# Minibinder replacements against a putative pre-16S rRNA nuclease

The target was the putative pre-16S rRNA nuclease of Staphylococcus saprophyticus subsp. saprophyticus.

Target sequence: MLKHKIIGLDVGSKTVGIAISDLMGWTAQGLDTLRIDEENNELGIEALVKIIKRDNVGTVVIGLPKNMNNSIGFRGEASLQYKEQLQEALPSLEIIMWDERLSTMAAERSLLEADVSRQKRKKVIDKMAAVFILQGYLDSLQ

Starting binder: DKEFLKFFFIKDVDELISAMSSFLINKLGADPDIIQSLTDTAYDLKLDSIQVFFFFYFYYRRLKKLLKSLQ

Modelled complex:
């Protein structure tokens, strides 16, 4: 059993997808999606801090998008900057960057086994990104 | 695994939860109280069919690993 709940984040320019763990640390489920404005530095940090305190969250896992050559591109830099702002707001929070490709590969494999079409697989992965990020992290703890 | 993955295509949330719950309890011996807790969570968060499927699928995966470790 986890001492604290864990949140997973899928940080985009217009939304932040939020997933949360159970106290057993077995499964992730979707919690909410924050609308943000990255261009104007309106990142939803205050709203996220309220959720973190309300649900007694001790760890936040942020998806880290990487280019195919394993380098960190513009979206990866934006996600790292999101981490820095969250850490500033909550200095004692444990924040983990999670390679987003790991969760995407696992999700893709399951959907292929279910015979889900390529177009549908992309829609599901995009919709469920925060859940798959968090679930990948939870699976690594076993 | 393929048997559980077929539930992905059930679009009605009530039917989906019923089918997955029955499978977990009757075939894998899942604790009905845990399944009820998952069910309550899914309705409280108003999860759609895709979200519900993966929520139960991850529990199924974990339960299978647990059962295999008891052999």
């Amino acid at each position: 059993m986890l001492k604290h709940k864990i949140i997973g984040l899928d940080v985009g320019s217009k939304t932040v997808g939020i997933a949360i763990s159970d106290l057993m640390g077995w499964t992730a489920q979707g919690l909410d999606t924050l609308r943000i404005d990255e261009e104007n530095n309106e990142l939803g940090i205050e709203a996220l801090v309220k959720i973190i305190k309300r649900d007694n969250v001790g760890t936040v896992v942020i998806g880290l998008p990487k280019n195919m050559n394993n380098s960190i591109g513009f979206r990866g830099e934006a996600s790292l900057q999101y981490k820095e702002q969250l850490q500033e707001a909550l200095p004692s929070l444990e924040i983990i960057m999670w390679d987003e490709r790991l969760s995407t590969m696992a999700a893709e494999r399951s959907l292929l086994e279910a015979d889900v079409s390529r177009q549908k697989r992309k829609k599901v992965i995009d919709k469920m990104a925060a859940v798959f990020i968090l679930q990948g992290y939870l699976d690594s703890l076993q | 695994d393929k048997e559980f993955l077929k539930f992905f295509f059930i679009k009605d949330v009530d039917e989906l939860i019923s089918a997955m719950s029955s499978f977990l309890i009757n075939k894998l011996g899942a604790d009905p109280d845990i399944i009820q807790s998952l069910t309550d969570t899914a309705y409280d968060l108003k999860l759609d069919s895709i979200q519900v499927f993966f929520f139960f699928y991850f529990y199924y995966r974990r339960l299978k690993k647990l059962l295999k470790s008891l052999q």

All structures and binding effects below were computed, and only experiments could confirm them.

## The aromatic contacts and their surroundings

The starting binder, the first reference, was altered by F8E, and its predicted grip loosened greatly. In the binder's first helix, Phe8 had rested against target Leu111, Val116, Lys120 and Val124. The mutant could not be placed reliably, probably because a charged carboxylate suits this largely nonpolar patch poorly.

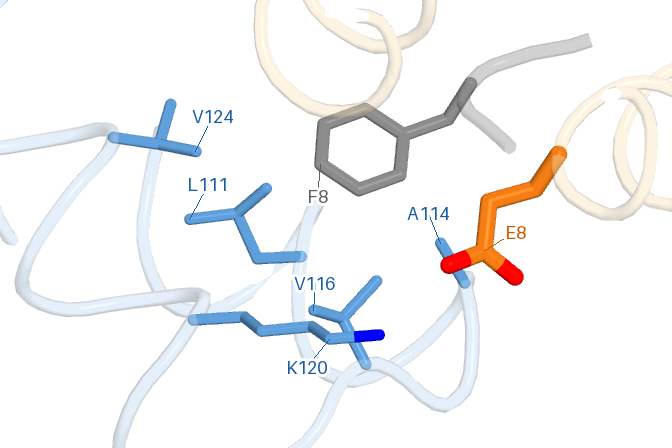
The F8E site near target Leu111, Val116, Lys120 and Val124, with the old side chain gray, the new one orange and target residues blue. The close-ups each come from a single predicted structure, whose polar contacts are dashed; the description keeps to bonds found in a majority of the models.

R62Y gave a binder predicted to be looser than the reference. Arg62, in the fourth helix, had contacted target Trp26, hydrogen-bonded to Gln142 and formed a salt bridge with Asp139. Tyrosine packed against and hydrogen-bonded to Trp26 alone, which apparently did not repay the lost charge pairing.

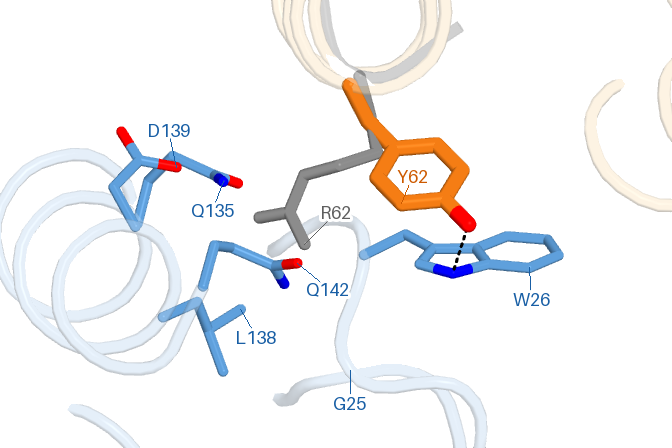
R62Y beside target Trp26, Asp139 and Gln142.

Bearing L24I, the binder was predicted to bind more strongly, and it became the reference. Neither side chain at this second-helix position touched the target consistently. Binder Arg62 gained a hydrogen bond to the backbone of target Gly25, but any link to the replacement was indirect.

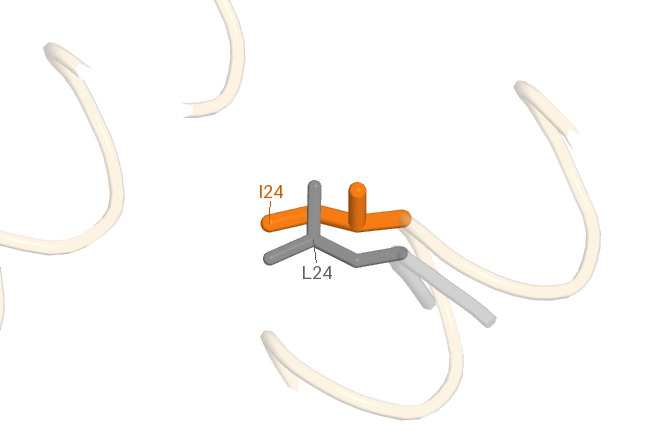
L24I, with no target residue near enough to be drawn.

L5G appeared unfavorable to predicted binding. Leu5 of the first helix had lain against target Glu113 and Ala114, whereas glycine only grazed Ala114. A new hydrogen bond from the backbone of binder Asp1 to Glu113 evidently did not compensate, and glycine may also have destabilized the helix.

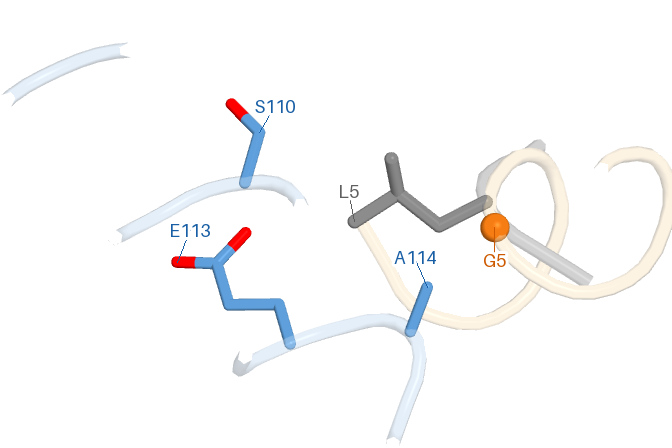
L5G beside target Ser110, Glu113 and Ala114.

## The strand-facing edge and the salt bridges

With L45V, the modelled grip stayed about as it was, and the reference was retained. Leu45 of the third helix had leaned on target Gln29, while the shorter valine only brushed Gln29 and Gly30. That contact seemed to contribute little.

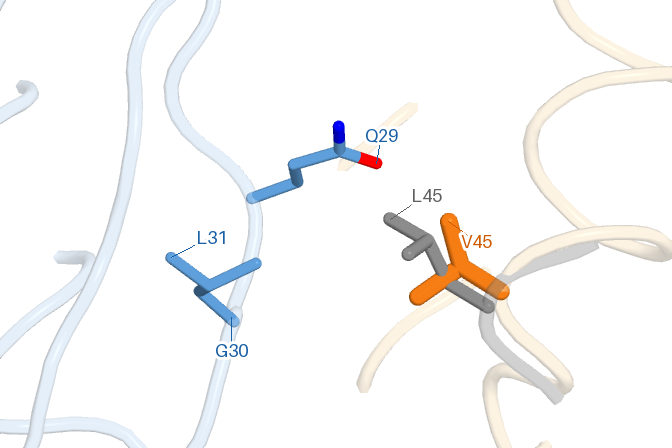
L45V near target Gln29, Gly30 and Leu31.

The outcome for D48E+R62N was a binder predicted to be far looser. In the loop before the fourth helix, Glu48 preserved the salt bridge to target Lys127, although binder Ile50 lost contact with that lysine. Asn62 packed against target Trp26 and hydrogen-bonded to its backbone, but gave up Gly25, Asp139 and Gln142. Losing arginine was a plausible cause, though the two effects were not separated.

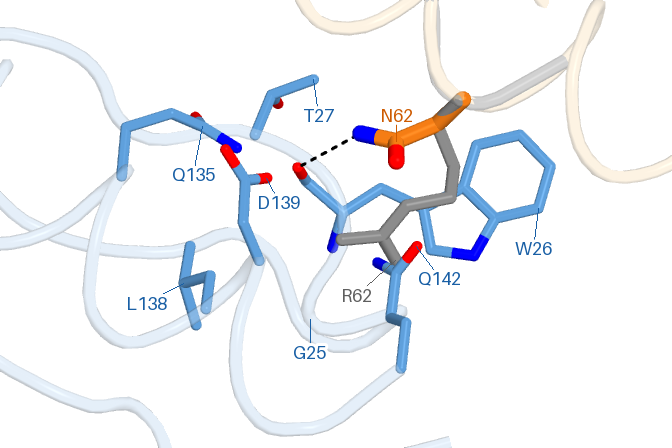
R62N near target Gly25, Trp26, Asp139 and Gln142.

## The face around target Leu111 and Phe132

Carrying K2R, the binder had essentially unchanged predicted strength, and the replacement was not kept. Both positive side chains, at the start of the first helix, made only glancing contact with target Glu113. Binder Lys11 also came near the like-charged target Lys120.

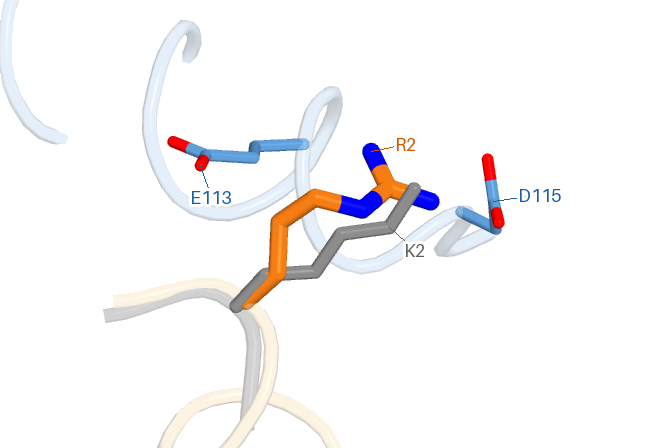
K2R near target Glu113 and Asp115.

Placed in the reference, F8H seemed highly unfavorable to computed binding. Histidine contacted target Ala114 and Val116 and hydrogen-bonded to the Ala114 backbone, but lost Leu111, Lys120 and Val124. Binder Ile50 and Phe54 lost contact with target Lys127 and Val124, respectively. A smaller, more polar ring was apparently a poor substitute on this patch.

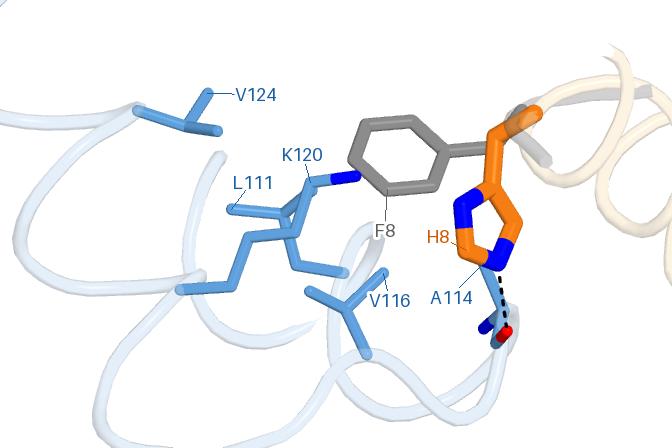
F8H among target Leu111, Ala114, Val116, Lys120 and Val124.

The F54W replacement left the predicted grip much the same and was not adopted. In the fourth helix, Phe54 had sat against target Leu111, Val124, Met128 and Phe132. Tryptophan kept these partners and reached Ala107 and Ser110, suggesting room for a larger ring but no benefit from it.

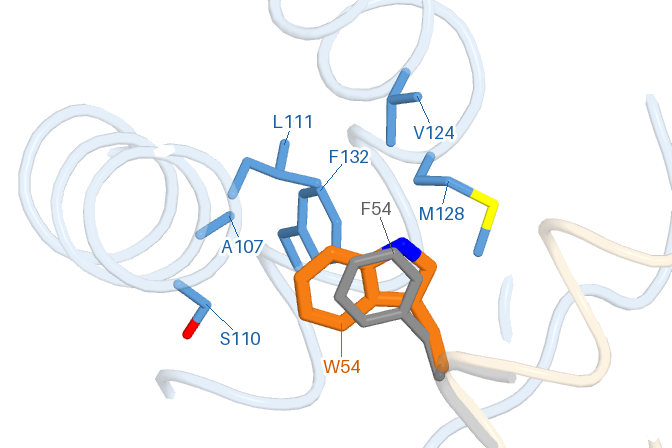
F54W among target Ala107, Ser110, Leu111, Val124, Met128 and Phe132.

L5T+F8Y yielded a mutant expected to bind more loosely. Thr5 still met target Glu113 and Ala114, and Tyr8 kept Leu111, Val116 and Val124 but not Lys120. Both replacements added a hydroxyl to nonpolar contacts, and either could have been responsible.

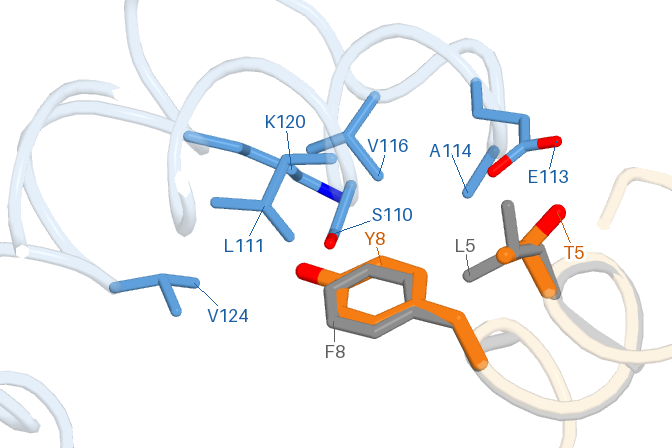
L5T+F8Y near target Leu111, Glu113, Ala114, Val116, Lys120 and Val124.

Bearing F58L+R62Y, the binder was predicted to bind far less strongly, and no dependable bound arrangement emerged. Phe58 of the fourth helix had covered target Thr27, Phe132 and Gln135. R62Y alone had cost less in the starting binder, so removing this ring probably compounded the loss of the Asp139 salt bridge.

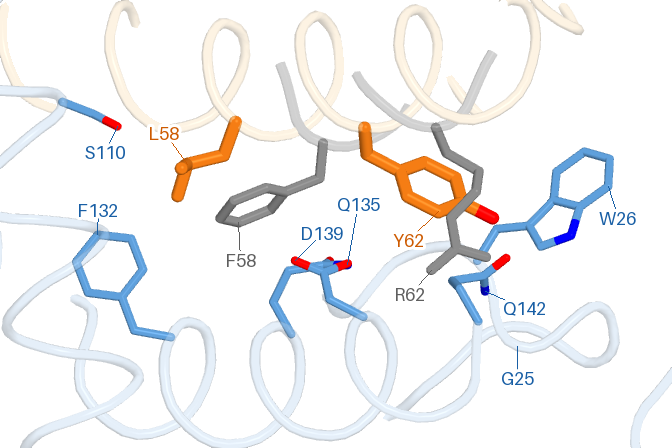
F58L+R62Y near target Trp26, Phe132, Gln135 and Asp139.

K2Y appeared inconsequential for predicted binding and was set aside. Tyrosine only skimmed target Glu113 and Asp115, making little more contact than lysine had. Together with K2R, this suggested a peripheral position that did not need a positive charge.

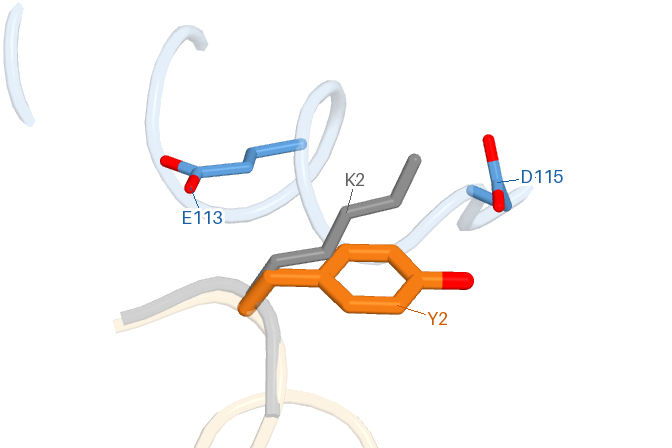
K2Y near target Glu113 and Asp115.

## The third and fourth binder helices

The binder was altered by Q51E+F55Q, which tightened its predicted grip and gave a new reference. In the fourth helix, Glu51 kept the contact Gln51 had made with target Met128 and added Lys127, whose positive charge may have suited it. Gln55 only grazed target Thr27 and Gln29, where phenylalanine had packed. Binder Thr41 gained contact with Gln29, Arg62 lost its bond to Gly25, and Lys11 lay near target Lys120. Neither replacement could be credited alone.

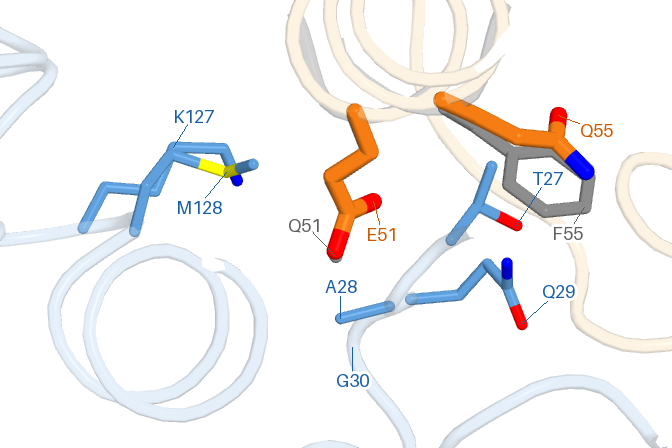
Q51E+F55Q near target Thr27, Gln29, Lys127 and Met128.

For L47I+F58V, the computed outcome was a far looser binder. Loop residue Leu47 had rested on target Gln29, whereas isoleucine only brushed Gly30. Val58 retained target Thr27 and Gln135 but lost Phe132. Binder Phe8 lost target Val124, and Ile50 and Glu51 lost Lys127. New hydrogen bonds from Glu51 and Arg62 to the target backbone at Gly30 and Gly25 apparently could not offset the poorer packing.

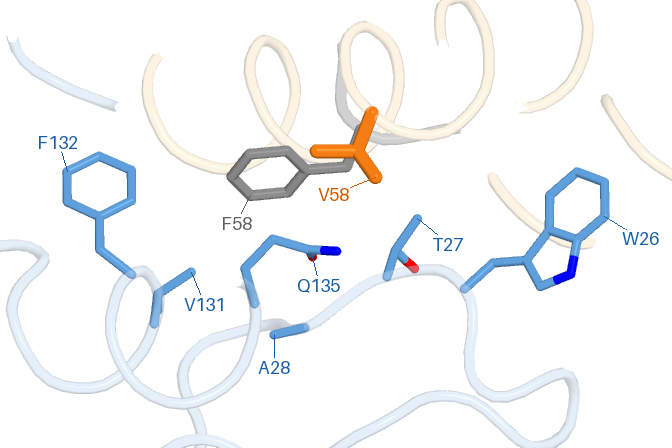
F58V near target Thr27, Phe132 and Gln135.

With I34D, the binder was predicted to bind more strongly, and this mutant became the reference. Position 34, in the third helix, had no persistent target contact before or after, so the contacts did not explain the gain.

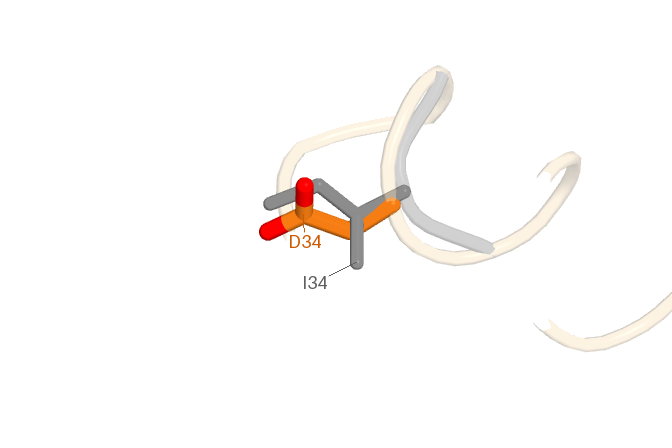
I34D, with no target residue within drawing range.

Y59F seemed to make little difference to modelled binding and was not carried forward. Either ring at this fourth-helix position lay against target Trp26, suggesting that the hydroxyl was dispensable. Binder Tyr57 lost its packing against target Ser110 at no evident cost.

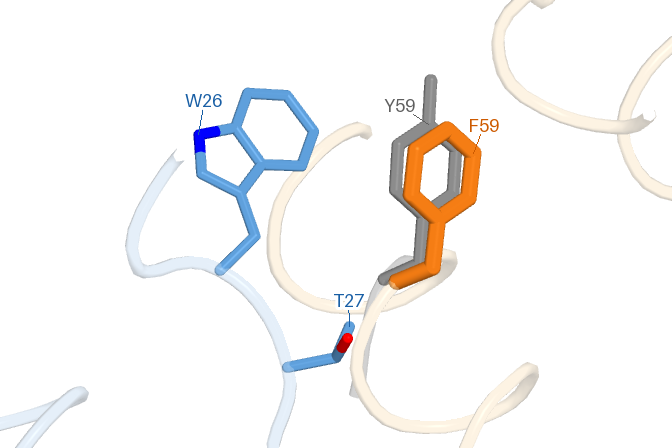
Y59F beside target Trp26 and Thr27.

Altered by L47I alone, the binder had a looser predicted grip. Isoleucine made only marginal contact with target Gln29 and Gly30, so branching nearer the backbone probably disturbed the fit leucine had against Gln29. The loss was smaller than with L47I+F58V on the preceding reference, suggesting that both replacements had contributed there.

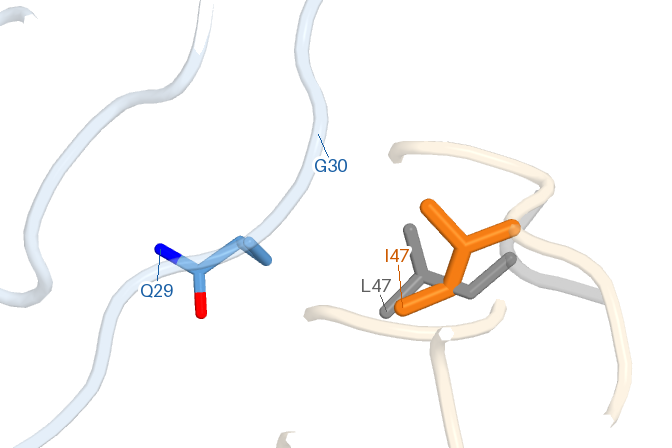
L47I beside target Gln29 and Gly30.

## The complex and the target's preferences

The best design carried L24I, I34D, Q51E and F55Q. Its interface was modelled with confidence, and its predicted binding was far better than that of the starting binder.

Final binder: DKEFLKFFFIKDVDELISAMSSFIINKLGADPDDIQSLTDTAYDLKLDSIEVFFQFYFYYRRLKKLLKSLQ

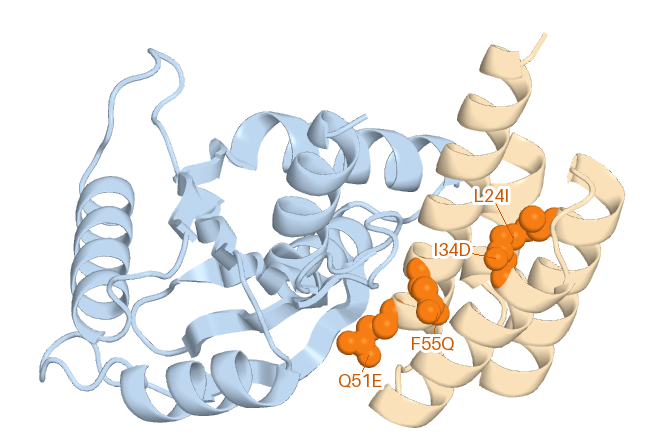
The whole final complex, with the target pale blue, the binder pale orange and side chains that differ from the start as orange spheres.

The predictions favored an aromatic, nonpolar face with charge pairs around it. Binder Phe8 suited target Leu111, Val116 and Val124, with Leu5 alongside on Glu113 and Ala114. Position 54 accepted phenylalanine or tryptophan against target Met128 and Phe132, and position 59 took tyrosine or phenylalanine against Trp26. Phe58 appeared to need its ring against Phe132, although it was replaced only in combinations. Leucine was preferred to isoleucine at binder position 47, against target Gln29.

Among polar contacts, the predictions favored Arg62 opposite target Asp139, and Glu51 paired with Gln55. Binder Asp48 formed a salt bridge with target Lys127, but its importance was not isolated. Binder positions 2 and 45 tolerated the changes tried, while Ile24 and Asp34 helped without steady target contact. The changes to avoid, according to the predictions, were charged or polar side chains at position 8, glycine at 5, smaller aliphatic residues at 58 and loss of arginine at 62.